How does an antibody grip a site with few large hydrophobic side chains? On this bacterial ArsR family transcriptional regulator, the site combines small residues and exposed backbone with both acidic and basic groups, spread over helices and a loop. Every structure and binding outcome here is computed, not measured.

Target: MNQVTALDSKLDALADPTRRAIVELLVQQPHRASDLADATGVTRSRMSKHLRILLDAGIARDERPAHDARSRVFHLQPDAMNDMRRWLEQLQQQWDAQLQSFKEHVERQAE

Starting antibody Fv: VH: EVQLLESGGGLVQPGGSLRLSCAASGFTFSDYTMAWVRQAPGKGLEWVSLLALYKDLTYYADSVKGRFTISRDNSKNTLFLQMNRLRVEDTAVYFCVRQRKGSGNYFDLWGRGTLVTVSS VL: DIQMTQSPSTLSASVGDRVTMTCRASQTIEDYLAWYQQKPGKAPKLLIYQASSLQSGIPSRFSGSGSGTEFTLTISSLQPDDVATYYCQQYYGEYTFGLGTKVEIK

Computed backbone of the complex, before any changes:
């Protein structure tokens, strides 16, 4: 069974500059799709596709205000970036370990 | 007075370059998405490029992608279109346009246009 | 791309006539349609947005209707000042314009 990992989906979703801009706007505050379209210059159909990708990747979520059930407001998921952050931290730790091992090798040779 | 005024059009040979300018006045230029629309002589309208509010994201029609660059200088209230590697089919009047806030992607303010002629 | 087909390409009518022109989209665009008026040698001017909303400063004899794939622009009583070419534009997808309807006085 071929499955795209949660990390793969998030990396794919953020490869697009417009989707990165949408995420940055959602960090600032929740927005309706029309607000995001106005800010990014994207058409209605393109914004719907971008938001679907962000929803499917678990980066964004939507809700409807209680007094206006037809109105969708988009939010950034609270822990949306955790998988990507952990992956980057692991890569950094592996690289730091390799640099430390090289440093110790060089210091032994100088002794 | 709220207006847009284009300049920089003229006659150029195929393969040449031109830079169009659009001076905006009478409104807060930095608050608006701006675009370029062109009209070949005796023909209809064709969207060319758009410069968004957020971080100046840019979009281009396939026919100009890679050859044209849209930009702006908010301190001078000026929109630009750098046109490189021009072709005969780029011959048109180029209109600077302002997108209406808050309700979608249509143009509520148009400049008078500047003619670009690409000919040997 | 979403293709916009306008008809008729030319329309001749008398002053005072009710004039109707159409715009058809190759797929649904909901109500994401604008109408523009362009007089010879001048820039286009926005008339109608969201299929039926009249832009500020436009005479009330202009009206728009439709949704989905078929849209109409109506001039209830044609005036000499209305001689122009009229373009529809969809903004549901990447912007495209119709080829225009030229309105003339008989």
């Amino acid at each position: 069974m071929n499955q795209v990992t949660a990390l793969d989906s998030k990396l794919d979703a953020l490869a697009d500059p417009t989707r990165r801009a949408i995420v940055e706007l959602l960090v600032q505050q929740p927005h309706r799709a029309s607000d995001l379209a106005d800010a990014t210059g994207v058409t209605r159909s393109r914004m719907s596709k971008h938001l679907r990708i962000l929803l499917d990747a678990g980066i964004a979520r939507d809700e409807r205000p209680a007094h206006d059930a037809r109105s969708r407001v988009f939010h950034l998921q609270p822990d949306a970036m955790n998988d990507m952050r952990r992956w980057l931290e692991q890569l950094q730790q592996q690289w730091d370990a390799q640099l430390q091992s090289f440093k110790e090798h060089v210091e032994r040779q100088a002794e | 007075e709220v207006q847009l005024l284009e300049s920089g059009g003229g006659l150029v040979q195929p393969g040449g370059s031109l830079r169009l300018s659009c001076a905006a006045s009478g409104f807060t230029f930095s608050d608006y998405t701006m675009a370029w629309v062109r009209q070949a002589p005796g023909k209809g309208l064709e969207w060319v490029s758009l410069l968004a509010l957020y971080k100046d994201l840019t979009y281009y029609a396939d026919s100009v992608k890679g050859r044209f660059t849209i930009s702006r200088d908010n301190s001078k209230n000026t929109l630009f279109l750098q046109m490189n590697r021009l072709r005969v089919e780029d011959t048109a009047v180029y209109f600077c346009v302002r997108q209406r806030k808050g309700s979608g992607n249509y143009f509520d303010l148009w400049g008078r246009g500047t003619l670009v002629t690409v000919s040997s | 791309d979403i293709q916009m087909t306008q008809s008729p390409s030319t329309l001749s009518a008398s002053v005072g006539d009710r004039v109707t022109m159409t715009c058809r989209a190759s797929q649904t665009i909901e109500d994401y349609l604008a109408w523009y008026q362009q007089k010879p040698g001048k820039a286009p001017k926005l008339l109608i947005y969201q299929a039926s909303s009249l832009q500020s400063g436009i005479p009330s004899r202009f009206s728009g209707s439709g949704s989905g794939t078929e849209f109409t622009l109506t001039i209830s009583s044609l005036q000499p000042d209305d001689v122009a070419t009229y373009y529809c534009q969809q903004y549901y997808g990447e912007y495209t314009f119709g080829l225009g309807t030229k309105v003339e006085i008989k």

Numbering is sequential along each chain. Antibody residues are marked VH or VL; all others are the target's. Each variant is compared with the working design, the best so far.

## VH 55, VL 91 and 95

What happens with VH K55R, VL Y91W and VL Y95F? The variant ranks worse. Originally VH Lys55 pairs with Glu24, VL Tyr91 grazes Thr43 and Arg44, and VL Tyr95 rests on Thr43. The new pose is too uncertain to explain the decline.

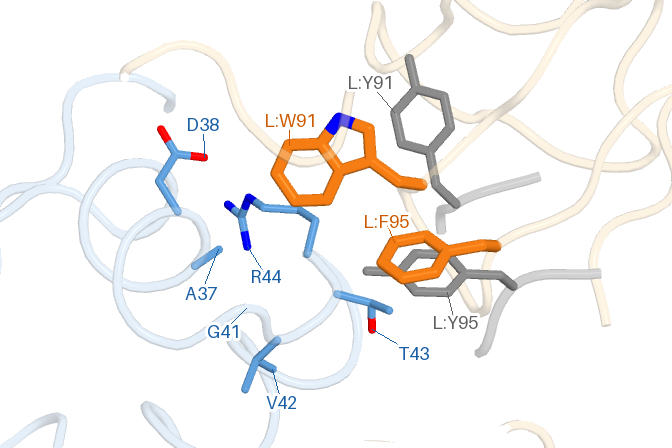
VL Y91W and Y95F near Gly41, Thr43 and Arg44, with old side chains gray, new ones orange and target residues blue. In every panel, a dashed line is a polar contact in that particular model; only those that persist from model to model count as bonds in the text.

## VH 99, VL 93

How do VH Q99R and VL G93E fare? They make a better predicted binder, now the working design. Both positions previously offered little contact. VH Arg99 forms a salt bridge with Asp38, while VL Glu93 pairs with Lys49 and hydrogen-bonds to Ser45. Matching these charges plausibly outweighs losing VL Glu30's bridge to Arg44.

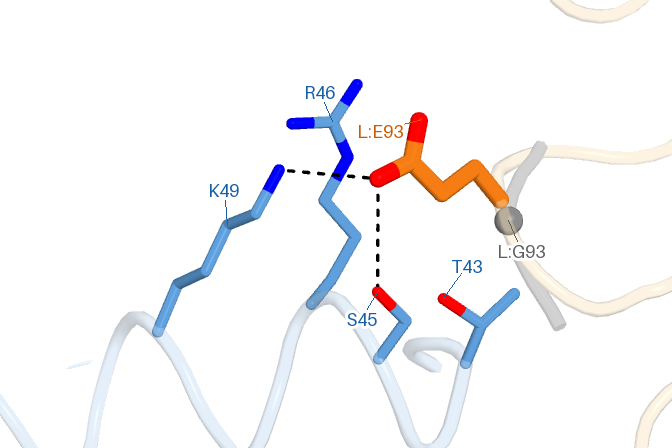
VL G93E with Ser45, Arg46 and Lys49.

## VH 55, VL 94

What about VH K55H with VL E94H? This ranks far worse. The old side chains bridge to Glu24 and Arg46 respectively, roles that mostly neutral histidine would fill poorly, though no reliable pose emerges to confirm this.

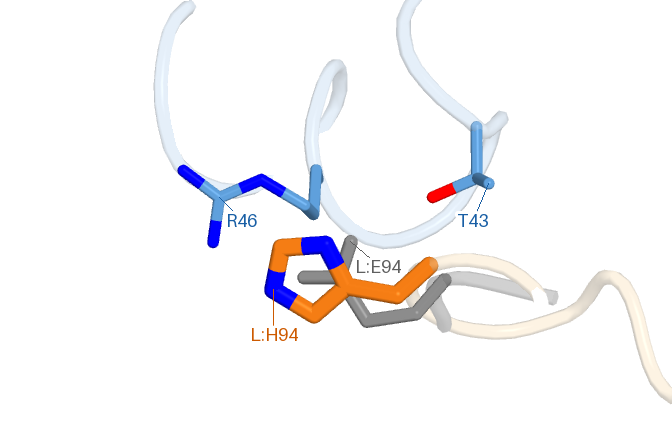
VL E94H with Thr43 and Arg46.

## VH 33 and 105

Where do VH T33N and N105G lead? To a better predicted binder, and both are kept. VH Asn33 hydrogen-bonds to the backbone of Asp38, which threonine only brushed. VH Gly105 gives up bonds to the Gly41 and Val42 backbone, perhaps making room for VH Arg99, which now bonds there and to Ala37, without its salt bridge.

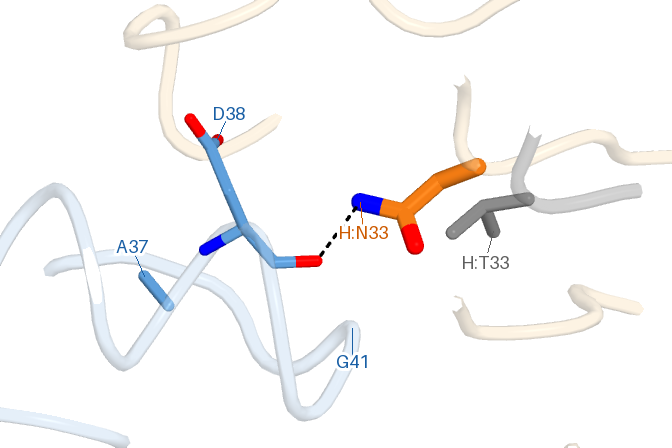
VH T33N with Ala37, Asp38 and Gly41.

## VH 54, 57 and 99

What follows from VH Y54I, L57H and R99M? A poorer predicted binder. Isoleucine keeps the tyrosine's contacts with Leu25 and Ala39 but loses Ala21 and Glu24, and methionine abandons arginine's backbone bonds. Histidine adds a bond to the Thr40 backbone, apparently too little compensation.

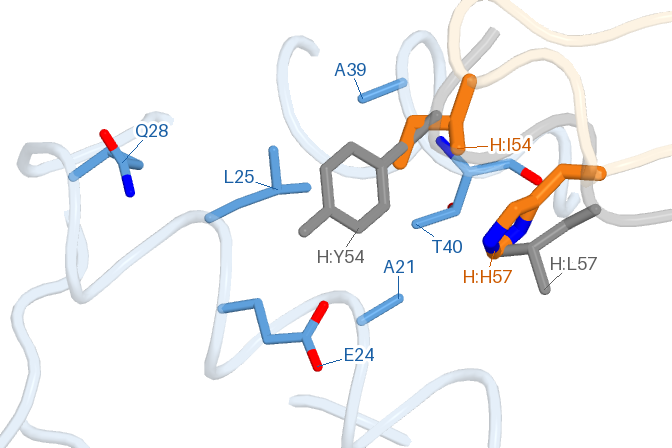
VH Y54I and L57H with Glu24, Leu25, Ala39 and Thr40.

## VH 99 and 103

And VH R99I with S103G? The ranking is about the same, so the working design stays. Isoleucine loses arginine's bonds to Ala37, Gly41 and Val42, and glycine loses a faint touch on Asp38. Those bonds appear dispensable here, unless the glycine compensates.

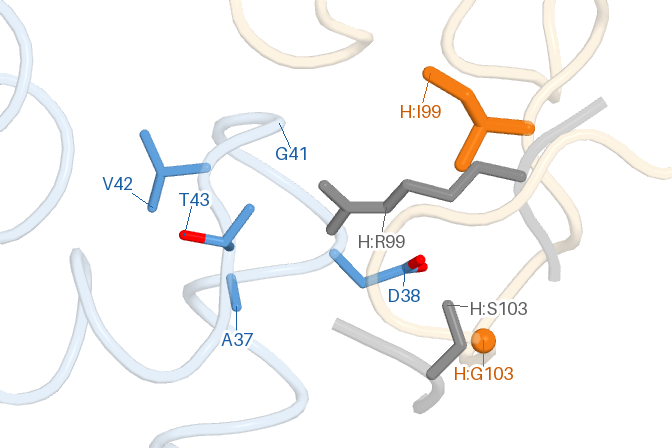
VH R99I and S103G with Ala37, Asp38, Gly41 and Val42.

## VH 50 and 52, VL 91

How does the design take VH L50A, VH A52V and VL Y91L? It ranks far worse. VH Ala50 cannot reach Gly41 as leucine did, VH Val52 touches Gly41 as well as Thr40, and VL 91 stays marginal. Nearby bonds to Asp38 and Ala39 vanish, suggesting that the redistributed bulk disturbs the fit.

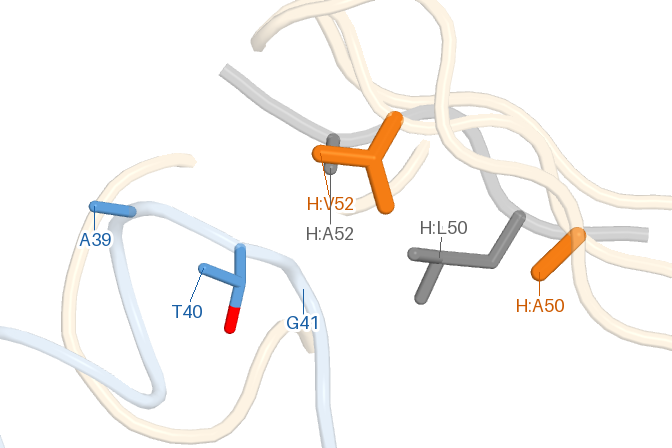
VH L50A and A52V with Ala39, Thr40 and Gly41.

## VH 52, VL 92 and 94

What comes of VH A52F, VL Y92N and VL E94Q? The result is a much poorer predicted binder, with no trustworthy pose. Phenylalanine may crowd Thr40 where alanine fitted, asparagine removes the ring lying against Ser45, and glutamine lacks the charge that paired with Arg46. Any could contribute.

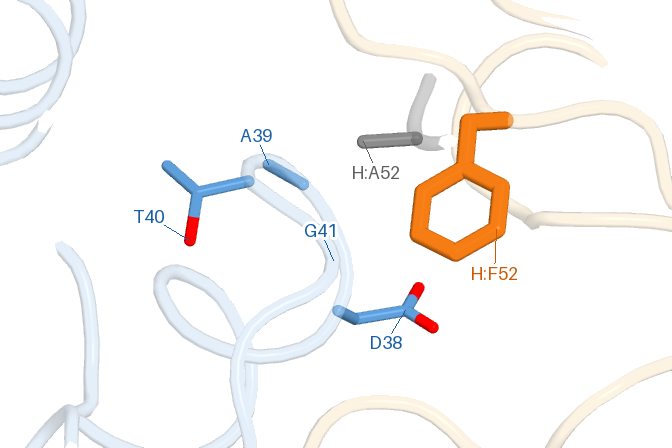
VH A52F with Ala39, Thr40 and Gly41.

## VH 59 and 102

What do VH Y59R and G102Y do? They leave the ranking essentially level and are not kept. Arginine preserves the hydrogen bonds to Thr18 and the Thr40 backbone but loses the ring's packing. VH Tyr102 retains glycine's backbone bond to Asp38 and adds contact with Ser34. Gains and losses may cancel.

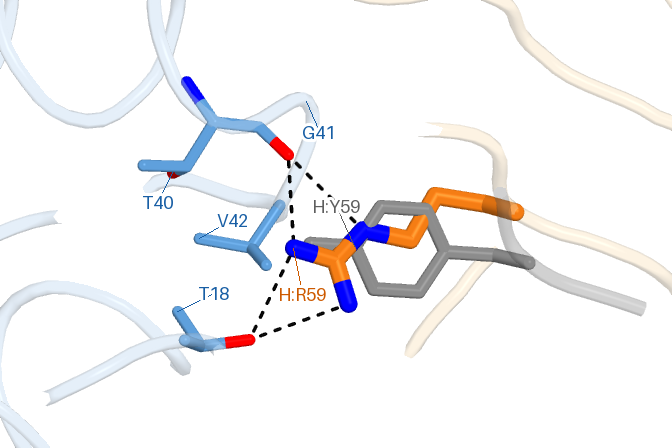
VH Y59R with Thr18, Thr40, Gly41 and Val42.

## VH 50 and 59

How about VH L50V with Y59F? The pair ranks worse. The shorter valine loosens contact with Gly41. Phenylalanine still covers Gly41 and Val42 but has no hydroxyl to bond with Thr18 and Thr40, a likely cost.

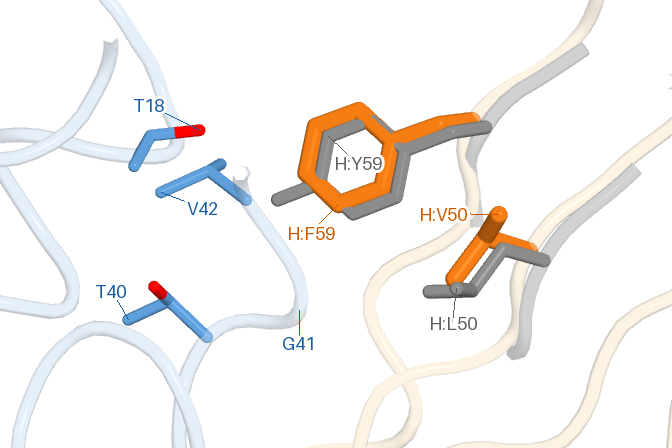
VH L50V and Y59F with Thr18, Thr40 and Gly41.

## VH 102, VL 95

What is the effect of VH G102H and VL Y95S? Predicted binding is poorer. Histidine keeps the backbone bond to Asp38, but serine cannot cover Thr43 as tyrosine did. That gap, along with VL Glu93's lost bridge to Lys49, may explain the drop.

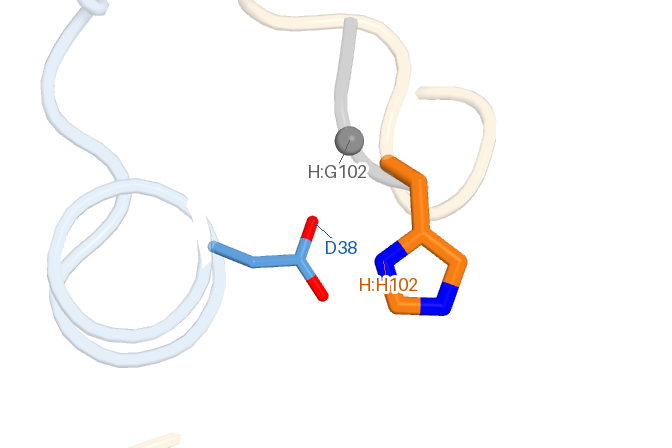
VH G102H with Asp38.

## VH 99, VL 93 revisited

Where does VH R99M with VL E93G rank? Worse. Methionine makes no lasting contact, and glycine surrenders Arg46 and Lys49, although VL Glu30 regains Arg44. Since VH R99I was tolerated earlier, the missing glutamate is the likelier cause.

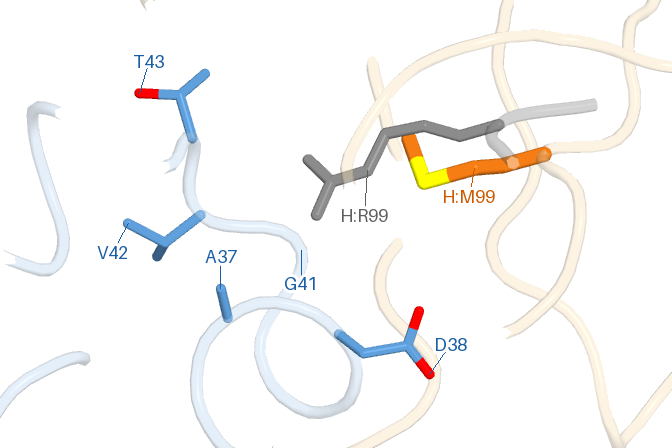
VH R99M with Ala37, Gly41 and Val42.

## VH 50, 102 and 103

What if VH L50K, G102R and S103P come together? They rank far worse. Lysine trades leucine's packing for a bond to the Gly41 backbone, arginine bridges to Asp35 and Asp38 in place of a backbone bond, and proline leaves Asp38. These contacts hardly explain the fall; burying lysine or stiffening the loop might.

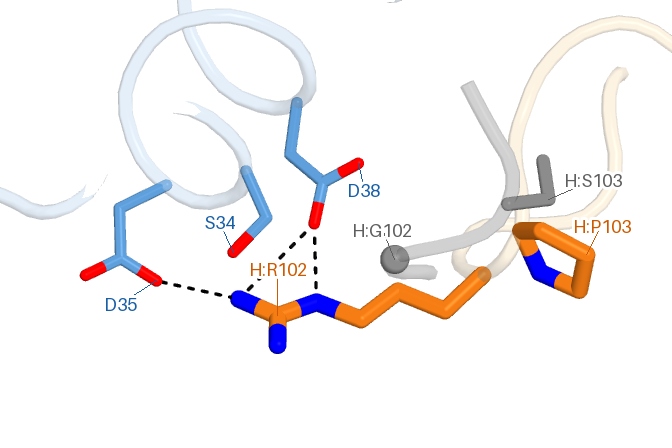
VH G102R and S103P with Ser34, Asp35 and Asp38.

## VH 53, 55 and 56

What do VH L53P, K55G and D56G bring? A better predicted binder, which becomes the working design. Proline still sits against Ala39 but loses leucine's backbone bond, the Glu24 salt bridge disappears, and VH 56 remains out of contact. With no contacts gained, one possibility is that proline and glycines suit this CDR-H2 turn.

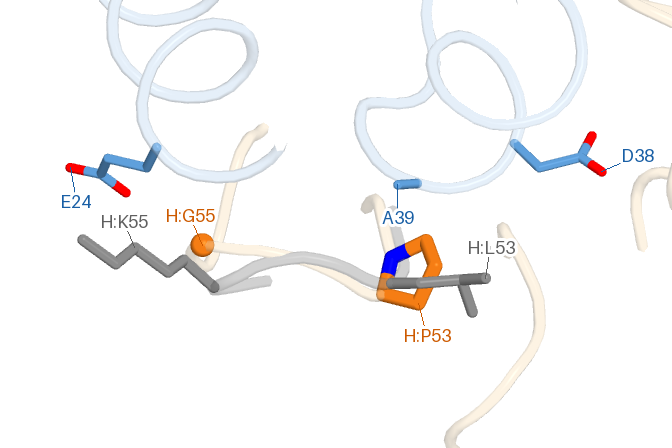
VH L53P and K55G with Glu24, Asp38 and Ala39.

## VH 101, VL 93 and 94

How do VH K101V, VL E93A and VL E94L compare? They rank far worse, leaving the pose unresolved. VH Lys101 only skimmed Asp38, whereas the glutamates paired with Lys49 and Arg46, so removing those acids is the more plausible cause.

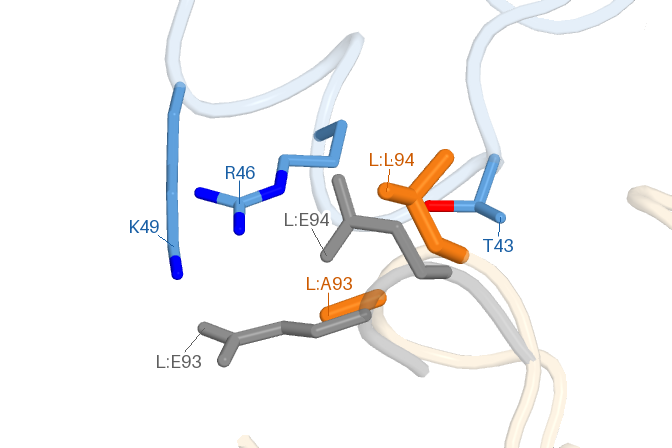
VL E93A and E94L, laid onto the earlier design's pose, with Arg46 and Lys49.

## VH 54, 59 and 101

What results from VH Y54L, Y59F and K101L? This is a poorer predicted binder. VH Leu54 loses the tyrosine's hold on Ala21, Glu24, Leu25 and Ala39, and phenylalanine again drops the bonds to Thr18 and Thr40. Closer contact between VH Leu101 and Asp38 seemingly cannot offset this.

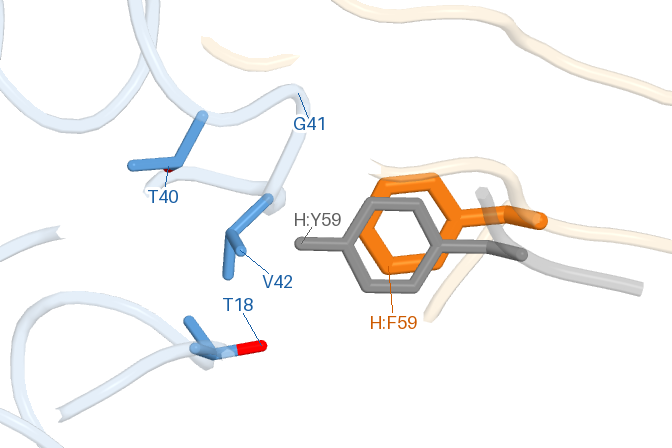
VH Y59F with Thr18, Thr40, Gly41 and Val42.

## VH 33, 54 and 104

And VH N33V, Y54G and G104D? The variant ranks far worse. Valine touches Gly41 instead of bonding to Asp38, and aspartate swaps a backbone bond to Arg44 for a salt bridge. Glycine forfeits all of VH Tyr54's contacts, probably a major loss.

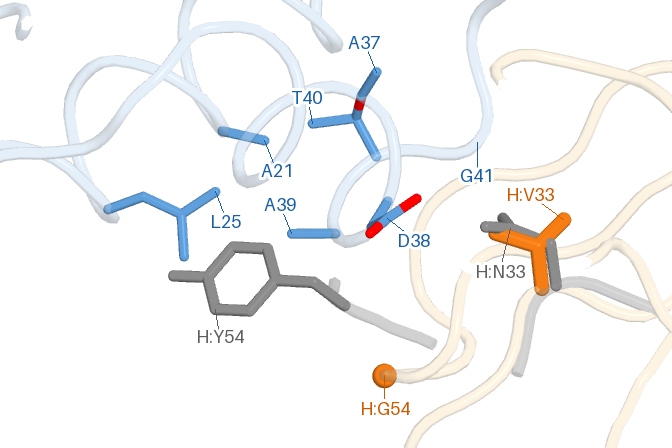
VH N33V and Y54G with Ala21, Leu25, Asp38 and Ala39.

## What the target asks for

The best design carries VH T33N, L53P, K55G, D56G, Q99R and N105G with VL G93E. It is a far better predicted binder than the start, with a confidently modeled interface.

Final design: VH: EVQLLESGGGLVQPGGSLRLSCAASGFTFSDYNMAWVRQAPGKGLEWVSLLAPYGGLTYYADSVKGRFTISRDNSKNTLFLQMNRLRVEDTAVYFCVRRRKGSGGYFDLWGRGTLVTVSS VL: DIQMTQSPSTLSASVGDRVTMTCRASQTIEDYLAWYQQKPGKAPKLLIYQASSLQSGIPSRFSGSGSGTEFTLTISSLQPDDVATYYCQQYYEEYTFGLGTKVEIK

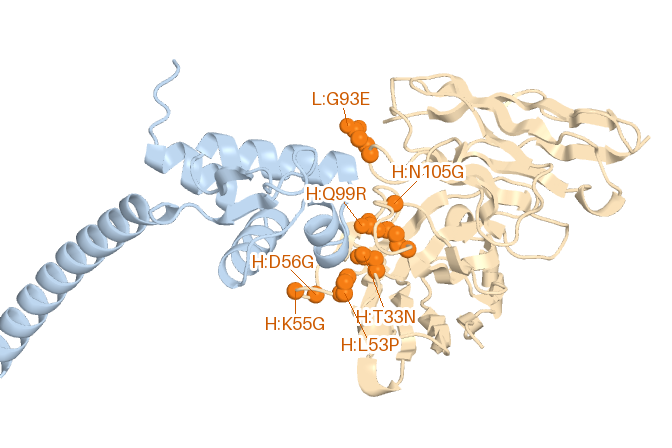
The final complex, with the target pale blue, the binder pale orange and changed side chains as orange spheres.

Because edits came in groups, individual preferences are inferences. The predictions favor tyrosine at VH 54, spanning Ala21, Leu25 and Ala39 while bonding to Glu24, and a hydrogen-bond donor at VH 59 for Thr18 and Thr40. Around Thr40 and Gly41 they favor a close nonpolar fit from VH Leu50 and Ala52. VH Asn33 and Arg99 bond to exposed backbone, though the arginine seems replaceable, and VH 53 to 56 suits proline and glycines around the tyrosine.

On the basic side, they favor glutamates at VL 93 and 94 facing Lys49 and Arg46, with VL Tyr92 and Tyr95 covering Ser45 and Thr43. They argue against removing those acids, replacing VH Tyr54 with nonaromatic residues, enlarging VH Ala52, or adding salt bridges at the expense of backbone bonds and fit.